Scientist: The target is a putative 4-hydroxy-4-methyl-2-oxoglutarate aldolase from Actinomycetota.

Target sequence: MDALARLPVSTLCDVDKSLPVVDPAIRPLTPSERVCGPAYTVVAAGEFLSVLWAIGEAQPGDVLVVQAGGAPLAALGELLATEAHRRRLGGIVVDGYVRDRAGLPPELPLWARGTVPVAGRSDVPPRVGGPIAFGGVRVNPGDIVISDADGIVIAPRAQLEACVPRAQEIEALEAEVLGATRRGDSLIDMTNLREHVAKLQAGEQSALAINPPS

Starting binder sequence: EDYYEEYYEDENGYEFWIVVDSDDPDDRNWDNYTQYYYDPYDDTYYYYRYDNGDTEWGEYDPDQ

Backbone model:
Amino acid sequence: MDALARLPVSTLCDVDKSLPVVDPAIRPLTPSERVCGPAYTVVAAGEFLSVLWAIGEAQPGDVLVVQAGGAPLAALGELLATEAHRRRLGGIVVDGYVRDRAGLPPELPLWARGTVPVAGRSDVPPRVGGPIAFGGVRVNPGDIVISDADGIVIAPRAQLEACVPRAQEIEALEAEVLGATRRGDSLIDMTNLREHVAKLQAGEQSALAINPPS
Amino acid sequence: EDYYEEYYEDENGYEFWIVVDSDDPDDRNWDNYTQYYYDPYDDTYYYYRYDNGDTEWGEYDPDQ
Repeated sequence: MDALARLPVSTLCDVDKSLPVVDPAIRPLTPSERVCGPAYTVVAAGEFLSVLWAIGEAQPGDVLVVQAGGAPLAALGELLATEAHRRRLGGIVVDGYVRDRAGLPPELPLWARGTVPVAGRSDVPPRVGGPIAFGGVRVNPGDIVISDADGIVIAPRAQLEACVPRAQEIEALEAEVLGATRRGDSLIDMTNLREHVAKLQAGEQSALAINPPS
Repeated sequence: EDYYEEYYEDENGYEFWIVVDSDDPDDRNWDNYTQYYYDPYDDTYYYYRYDNGDTEWGEYDPDQ
């Protein structure tokens, strides 16, 4: 978890192309874009009571993963988001809509498809803790939700942890290349670009290589 | 053309189910699926279709 909490989502995806990426139409509504925590799953189709129940039941660090079912009815607003932040939840991600955008706590990561002003119902039994579909991803309770400015991945912990050693190597290499570029070295000169392109044009196998200067 | 279904019904008659256009139940990447819910309070079935980022929702009649 500690290493996962610091790695860029894009770097994890470089290591494992099969990582499930959530639909990019689900966007951050607060400046706090970073999530890293276990999924607490919620179905809140046309209602917000399941979300309120989940806020009261989840543990600090849990990320609510809310399938709101497509209806243009808000699954939560300022009151519920404020309580989630007070309880130190890791964030809330919603396949659907929320409301009260101007009042959402800026420190709480909160992602959604957008906003609508009308709240859902409050009089149905809560639906929590089961597997759900979320933005094109099958999510089981306890899967790890990890996000940053580039988007959201939700995957089993073991799959994400397996990425960590290679992702750390990539991050270190890219930091060296970026540092050299900022000092004025040409990124092009740190690659095999000309040789790579020549091989591709000749129908040969080739891989692009990027190496920091010696 | 293979389909995968998951179904859930709670104590109060709410139904939620999903039909996924996939033959691999372990594949977490679901590009095409439809979710269905029955709300016993208004006695109405609803659907939410997801197709490669495109979404559609509405009411439906399960008898058609």

All structures and binding effects here are computed rather than measured.

What happens with Y to F at position 4 and Q to R at position 35 of the binder?

Colleague: The pair is predicted to weaken binding greatly, leaving no reliable pose. Y4, in strand 1, only grazes the target's R138, while Q35, in strand 3, rests against the target's Q67. Arginine may be too long there, but neither substitution is tested alone. The starting design remains the template.

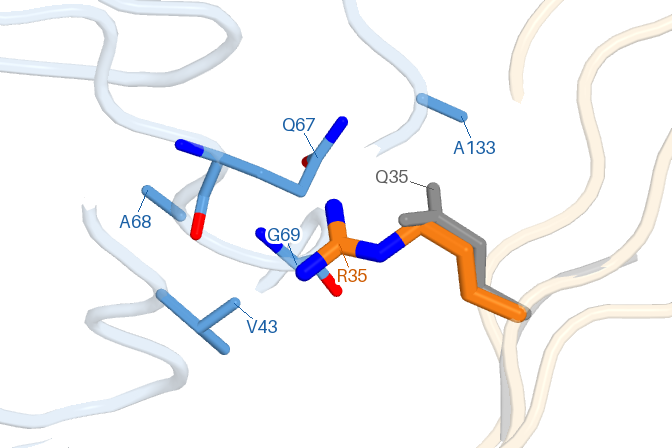
Q to R at position 35, overlaid on the earlier pose near target V43, Q67 and G69, with the old side chain gray, the new one orange and target residues blue. In every panel, a dashed line is a polar contact in that particular model; only those that persist from model to model count as bonds in the text.

Scientist: And Y to Q at position 33 with Y to K at position 50?

Colleague: Predicted binding is far weaker, with no dependable placement. Y33, in strand 3, covers the target's A133 and G136 and hydrogen-bonds to the G136 backbone. Y50, in strand 4, lies over target D23, G135 and G136. Glycines expose flat backbone, which probably suits rings better than flexible polar chains.

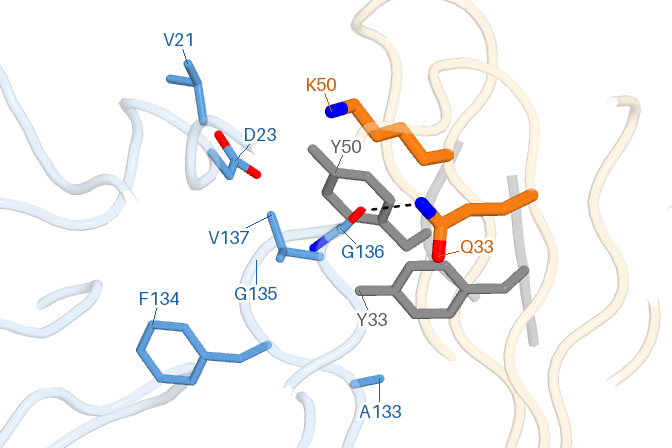
Y to Q at position 33 and Y to K at position 50, near target D23, A133, G135 and G136.

Scientist: What about Y to E at position 8 and Y to H at position 41?

Colleague: This mutant is predicted to strengthen binding and becomes the template. In a loop, H41 keeps the tyrosine's packing against the target's R121 and adds a hydrogen bond to it. In strand 1, E8 only brushes target R127, where Y8 packs. The binder's W57 also gains a hydrogen bond to the target's G69 backbone, while its D39 loses a salt bridge to R121. The new bonds may outweigh the losses.

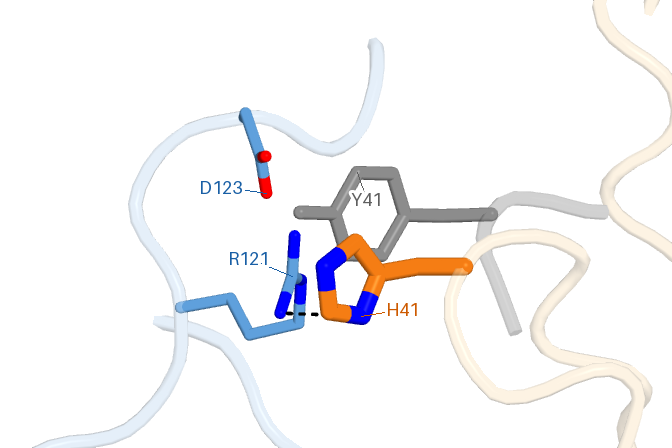
Y to H at position 41, beside target R121 and D123.

Scientist: How does E to K at position 6 fare with Y to F at position 33?

Colleague: It is predicted to weaken binding severely, and no pose is trustworthy. F33 lacks the hydroxyl that bonds to the target's G136. E6, in strand 1, has no steady contact in this template, but pairs with target R138 in the starting design, so lysine could be repelled. Either might be responsible.

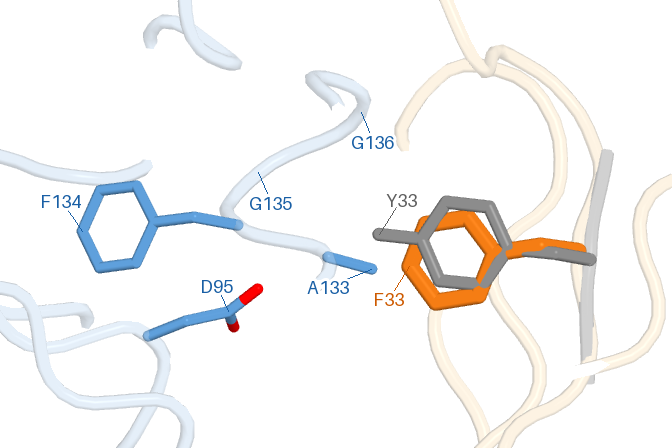
Y to F at position 33, near target A133, G135 and G136.

Scientist: Take N to W at position 12, D to K at position 31, D to Y at position 39 and W to Y at position 57.

Colleague: Together they are predicted to strengthen binding, and all carry forward. In strand 3, D39 hardly reaches the target's R121, whereas Y39 packs against A45, R121 and V124 and hydrogen-bonds to the A45 backbone. That broader coverage is a plausible, though unisolated, cause. In the loops, W12 rests on target P125 as asparagine does, and position 31 still makes no steady contact. Y57, in strand 5, still covers target G70, A71 and P72 but loses the G69 bond. Binder E8 and F16 now engage target R127, E8 through a salt bridge.

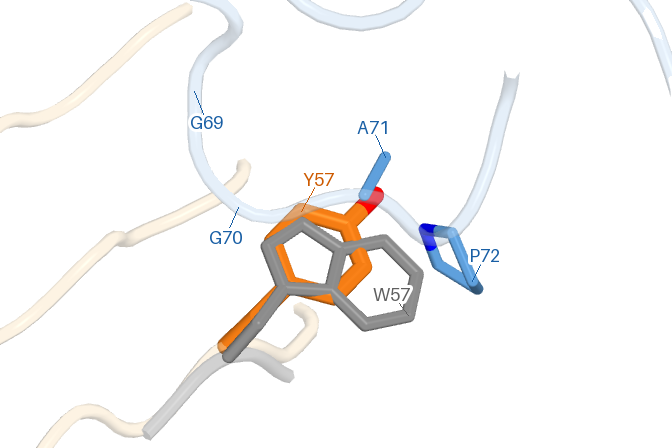
W to Y at position 57, over target G69, G70, A71 and P72.

Scientist: What comes of Y to E at position 3, F to A at position 16, Y to F at position 37 and N to G at position 52?

Colleague: Much weaker binding is predicted. F16, in strand 2, packs against the target's V43 and R127, a gap alanine is probably too small to fill. The binder's W12 and Y14 also leave target P125. F37, in strand 3, keeps its packing on target A45 and G69, and positions 3 and 52 make no steady contact either way.

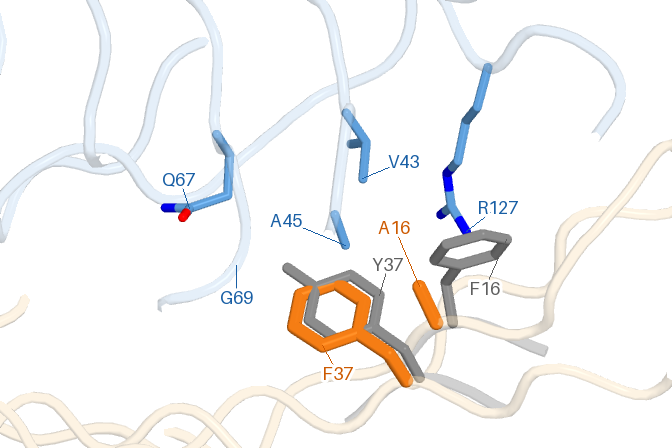
Y to F at position 37 and F to A at position 16, near target V43, A45, G69 and R127.

Scientist: And D to I at position 10 with H to R at position 41?

Colleague: Predicted binding is essentially unchanged, so the template stays. R41 trades packing on the target's R121 for a salt bridge with D123. Position 10, in strand 1, gives up only a glancing touch on target P125. Binder Y14 shifts from P125 toward target V43 and A45, while Y39 loses its A45 packing. Gains and losses seem to cancel.

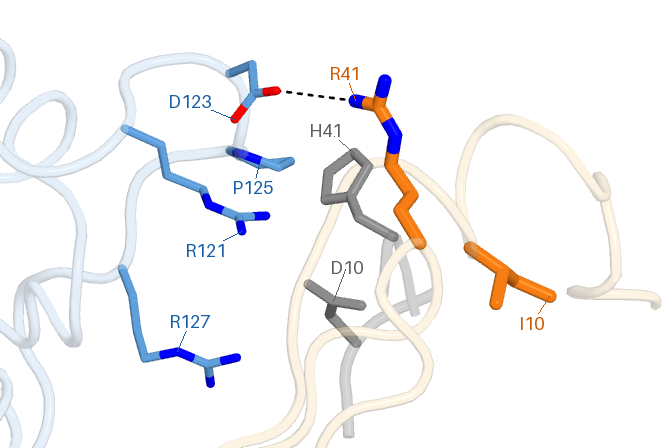
H to R at position 41 and D to I at position 10, near target R121, D123, P125 and R127.

Scientist: What about R to Q at position 28 and Y to G at position 33?

Colleague: The pair is predicted to weaken binding sharply, with no convincing pose. The loop residue R28 packs against the target's P20, R138 and P156, hydrogen-bonds to the R138 backbone and forms a salt bridge with D143. Glutamine is shorter and uncharged, and G33 removes the ring over target G136. Both losses could matter.

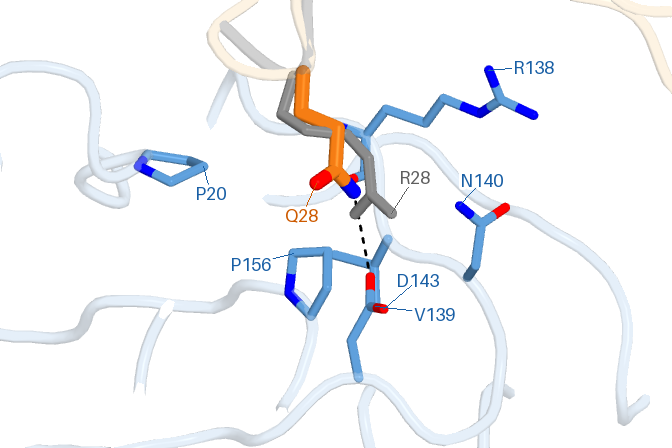
R to Q at position 28, near target P20, R138, D143 and P156.

Scientist: How about Y to D at position 14 with D to L at position 42?

Colleague: Binding is predicted to weaken greatly. Y14, in strand 2, lies on the target's V124 and P125, a nonpolar patch that aspartate fails to engage. In a loop, L42 packs against target R121 but cannot keep the salt bridge of D42. The binder's W12 moves off P125, and E8 loses target R127, suggesting that this edge rearranges.

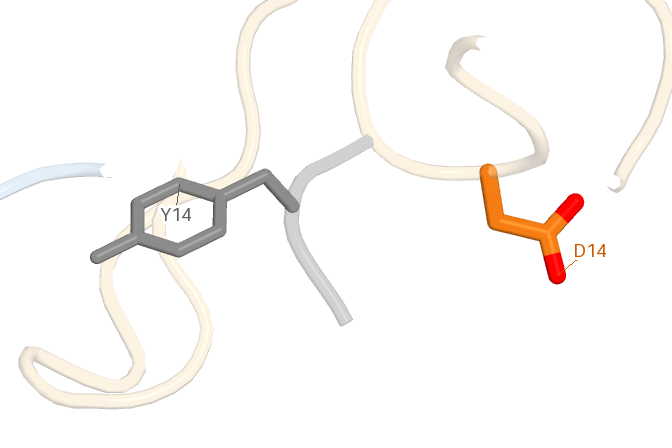
Y to D at position 14, with the old binder overlaid on the new pose and no target residue near enough to draw.

Scientist: And D to L at position 10 with Y to M at position 57?

Colleague: These are predicted to weaken binding drastically, and the pose becomes uncertain. The mutant with isoleucine at position 10 holds level, so suspicion falls more on M57. A flexible methionine may cover the target's G70, A71 and P72 less well than a ring.

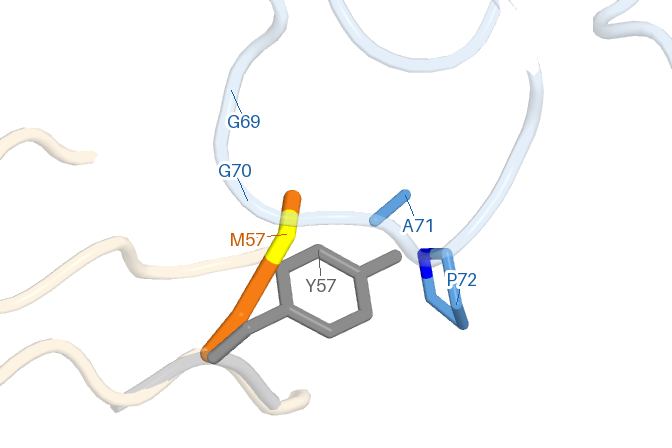
Y to M at position 57, overlaid on the earlier pose near target G70, A71 and P72.

Scientist: Consider R to D at position 28, W to F at position 30, Y to F at position 37 and Y to D at position 39.

Colleague: This mutant is predicted to weaken binding. D28 retains only the backbone-to-backbone bond with the target's R138, and D39 loses the tyrosine's hold on target A45 and V124. Binder D42 also loses its salt bridge. These look costlier than the ring swaps: F37 keeps its contacts, and F30, in a loop, still packs on target A133 and R138 and keeps its backbone bond to G136.

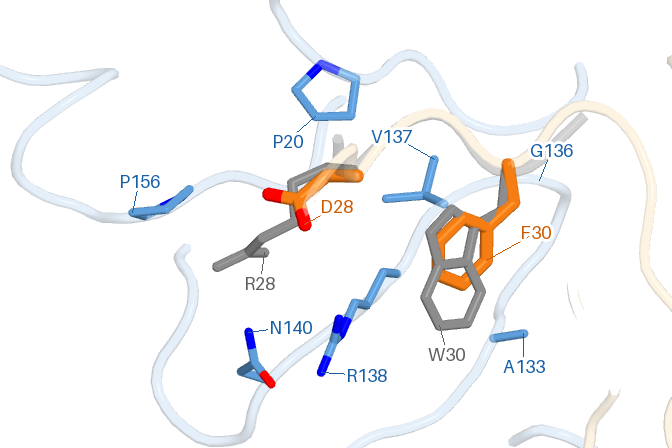
R to D at position 28 and W to F at position 30, near target P20, A133, G136 and R138.

Scientist: What happens with Q to L at position 35 and H to Q at position 41?

Colleague: They are predicted to strengthen binding, giving a new template. L35 packs against the target's Q67 as glutamine does, perhaps with less cost in shedding water. Q41 stays on target R121, and its amide adds a hydrogen bond to the D123 backbone. Binder Y37 also gains a bond to the target's G69 backbone. The credit can't be divided.

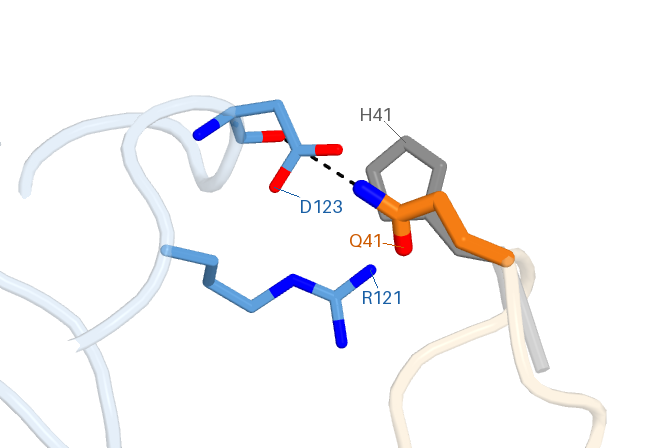
H to Q at position 41, beside target R121 and D123.

Scientist: And Y to R at position 39 with Q to T at position 41?

Colleague: Here the prediction is weaker binding. R39 keeps the hydrogen bond to the target's A45 but loses the ring's packing, and brings positive charge near R121. The shorter T41 bonds to R121 but no longer reaches target D123. The binder's D42 salt bridge goes too.

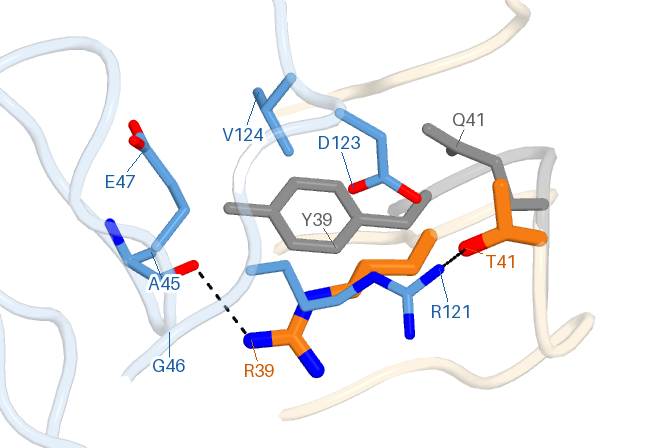
Y to R at position 39 and Q to T at position 41, near target A45, R121, D123 and V124.

Scientist: What about D to S at position 10, P to L at position 25, Y to D at position 37 and Q to G at position 41?

Colleague: The combination is predicted to weaken binding substantially. D37 finds a salt bridge with the target's R127 but abandons A45 and G69. S10 loses the bridge that D10 makes to R127 in this template, the loop residue L25 loses proline's backbone bond to target R138, and G41 has no steady contact. New polar contacts from binder E6 and Y50 apparently cannot compensate.

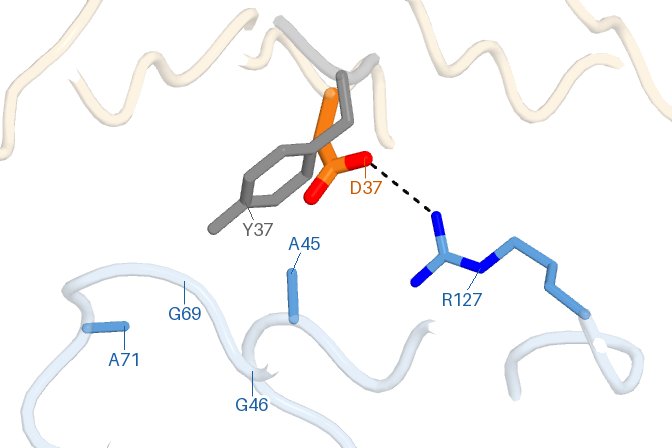
Y to D at position 37, near target A45, G69 and R127.

Scientist: How do Y to I at position 33 and Y to F at position 48 fare?

Colleague: They are predicted to weaken binding. I33 keeps the target's A133 but loses G136. F48, in strand 4, still packs on target Q67, G69 and G70, yet without a hydroxyl it cannot hydrogen-bond to D95 and R113. Nonpolar bulk seems to replace these tyrosines only in part.

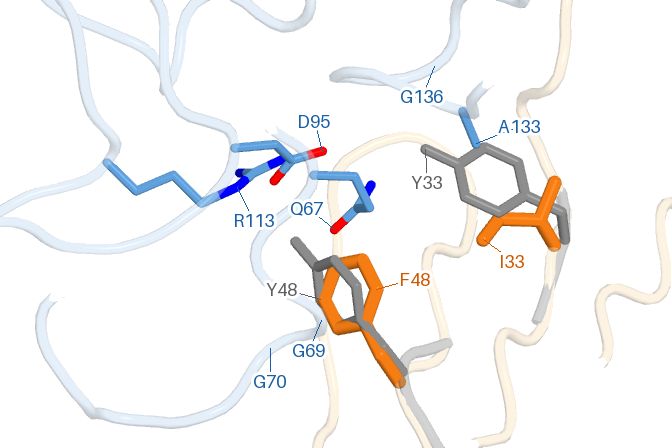
Y to F at position 48 and Y to I at position 33, near target Q67, D95, R113, A133 and G136.

Scientist: Take Y to Q at position 4, D to K at position 10, F to L at position 16 and Y to S at position 57.

Colleague: Predicted binding weakens by a wide margin. S57 hydrogen-bonds to the target's G70 backbone but uncovers A71 and P72, again suggesting that a ring matters. K10 reverses the charge and loses the salt bridge to target R127. L16 preserves packing on target V43 and R127, and position 4 has no steady contact before or after.

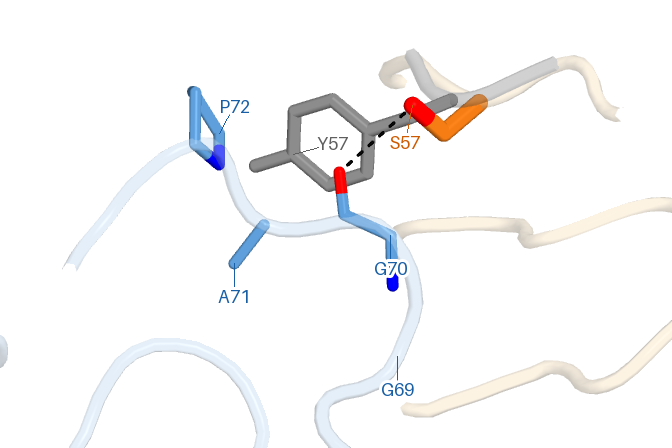
Y to S at position 57, near target G70, A71 and P72.

Scientist: And Y to Q at position 14, K to T at position 31, Y to Q at position 33 and D to N at position 42?

Colleague: This mutant is predicted to weaken binding heavily. Q14 leaves the target's D123, V124 and P125 for R127. Q33 touches target G136 but loses A133 and the hydrogen bond, and neutral N42 gives up the salt bridge to target R121. Position 31 only skims G136 either way, so the lost rings and charge are likelier causes.

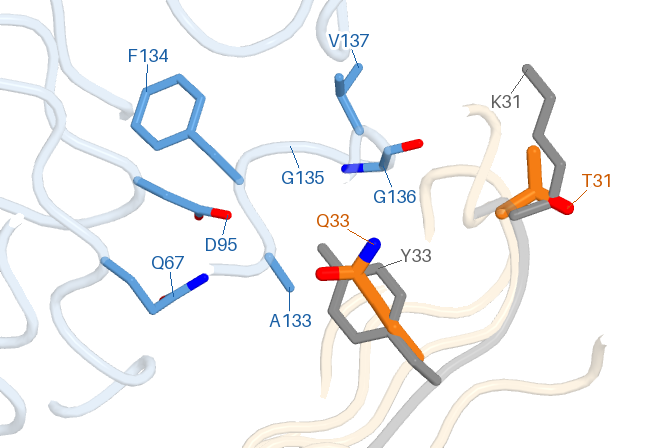
Y to Q at position 33 and K to T at position 31, near target A133, G135 and G136.

Scientist: Which design comes out best overall?

Colleague: The template carrying E8, W12, K31, L35, Y39, Q41 and Y57. It has a confidently modelled interface and is predicted to bind far more strongly than the starting design.

Final binder sequence: EDYYEEYEEDEWGYEFWIVVDSDDPDDRNWKNYTLYYYYPQDDTYYYYRYDNGDTEYGEYDPDQ

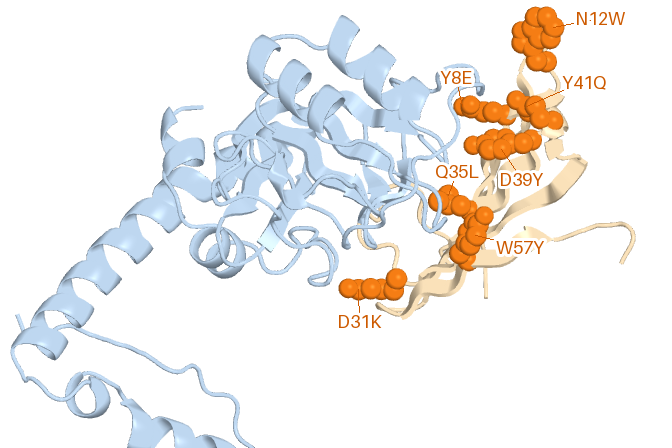
The final complex, with the target pale blue, the binder pale orange and side chains that differ from the start as orange spheres.

Scientist: What does this target want from a binder?

Colleague: The predictions favor rings over its flat, glycine-rich or nonpolar patches: binder Y33 and Y50 around target G136, Y57 or tryptophan over G70 to P72, Y14 on V124 and P125, and Y37 and Y39 around A45. Tyrosine at 33, 39 and 48 also supplies hydrogen bonds. Position 30 suits an aromatic side chain, 16 a large hydrophobic one, 35 leucine and 41 glutamine. Charges are favored where they find partners: R28 with target D143, D42 with R121, and E8 and D10 with R127.

The predictions disfavor replacing those rings with small or charged side chains, shortening R28, or placing positive charge beside the target's arginines without an acidic partner. Since every mutant combines substitutions, each single-position preference remains an inference.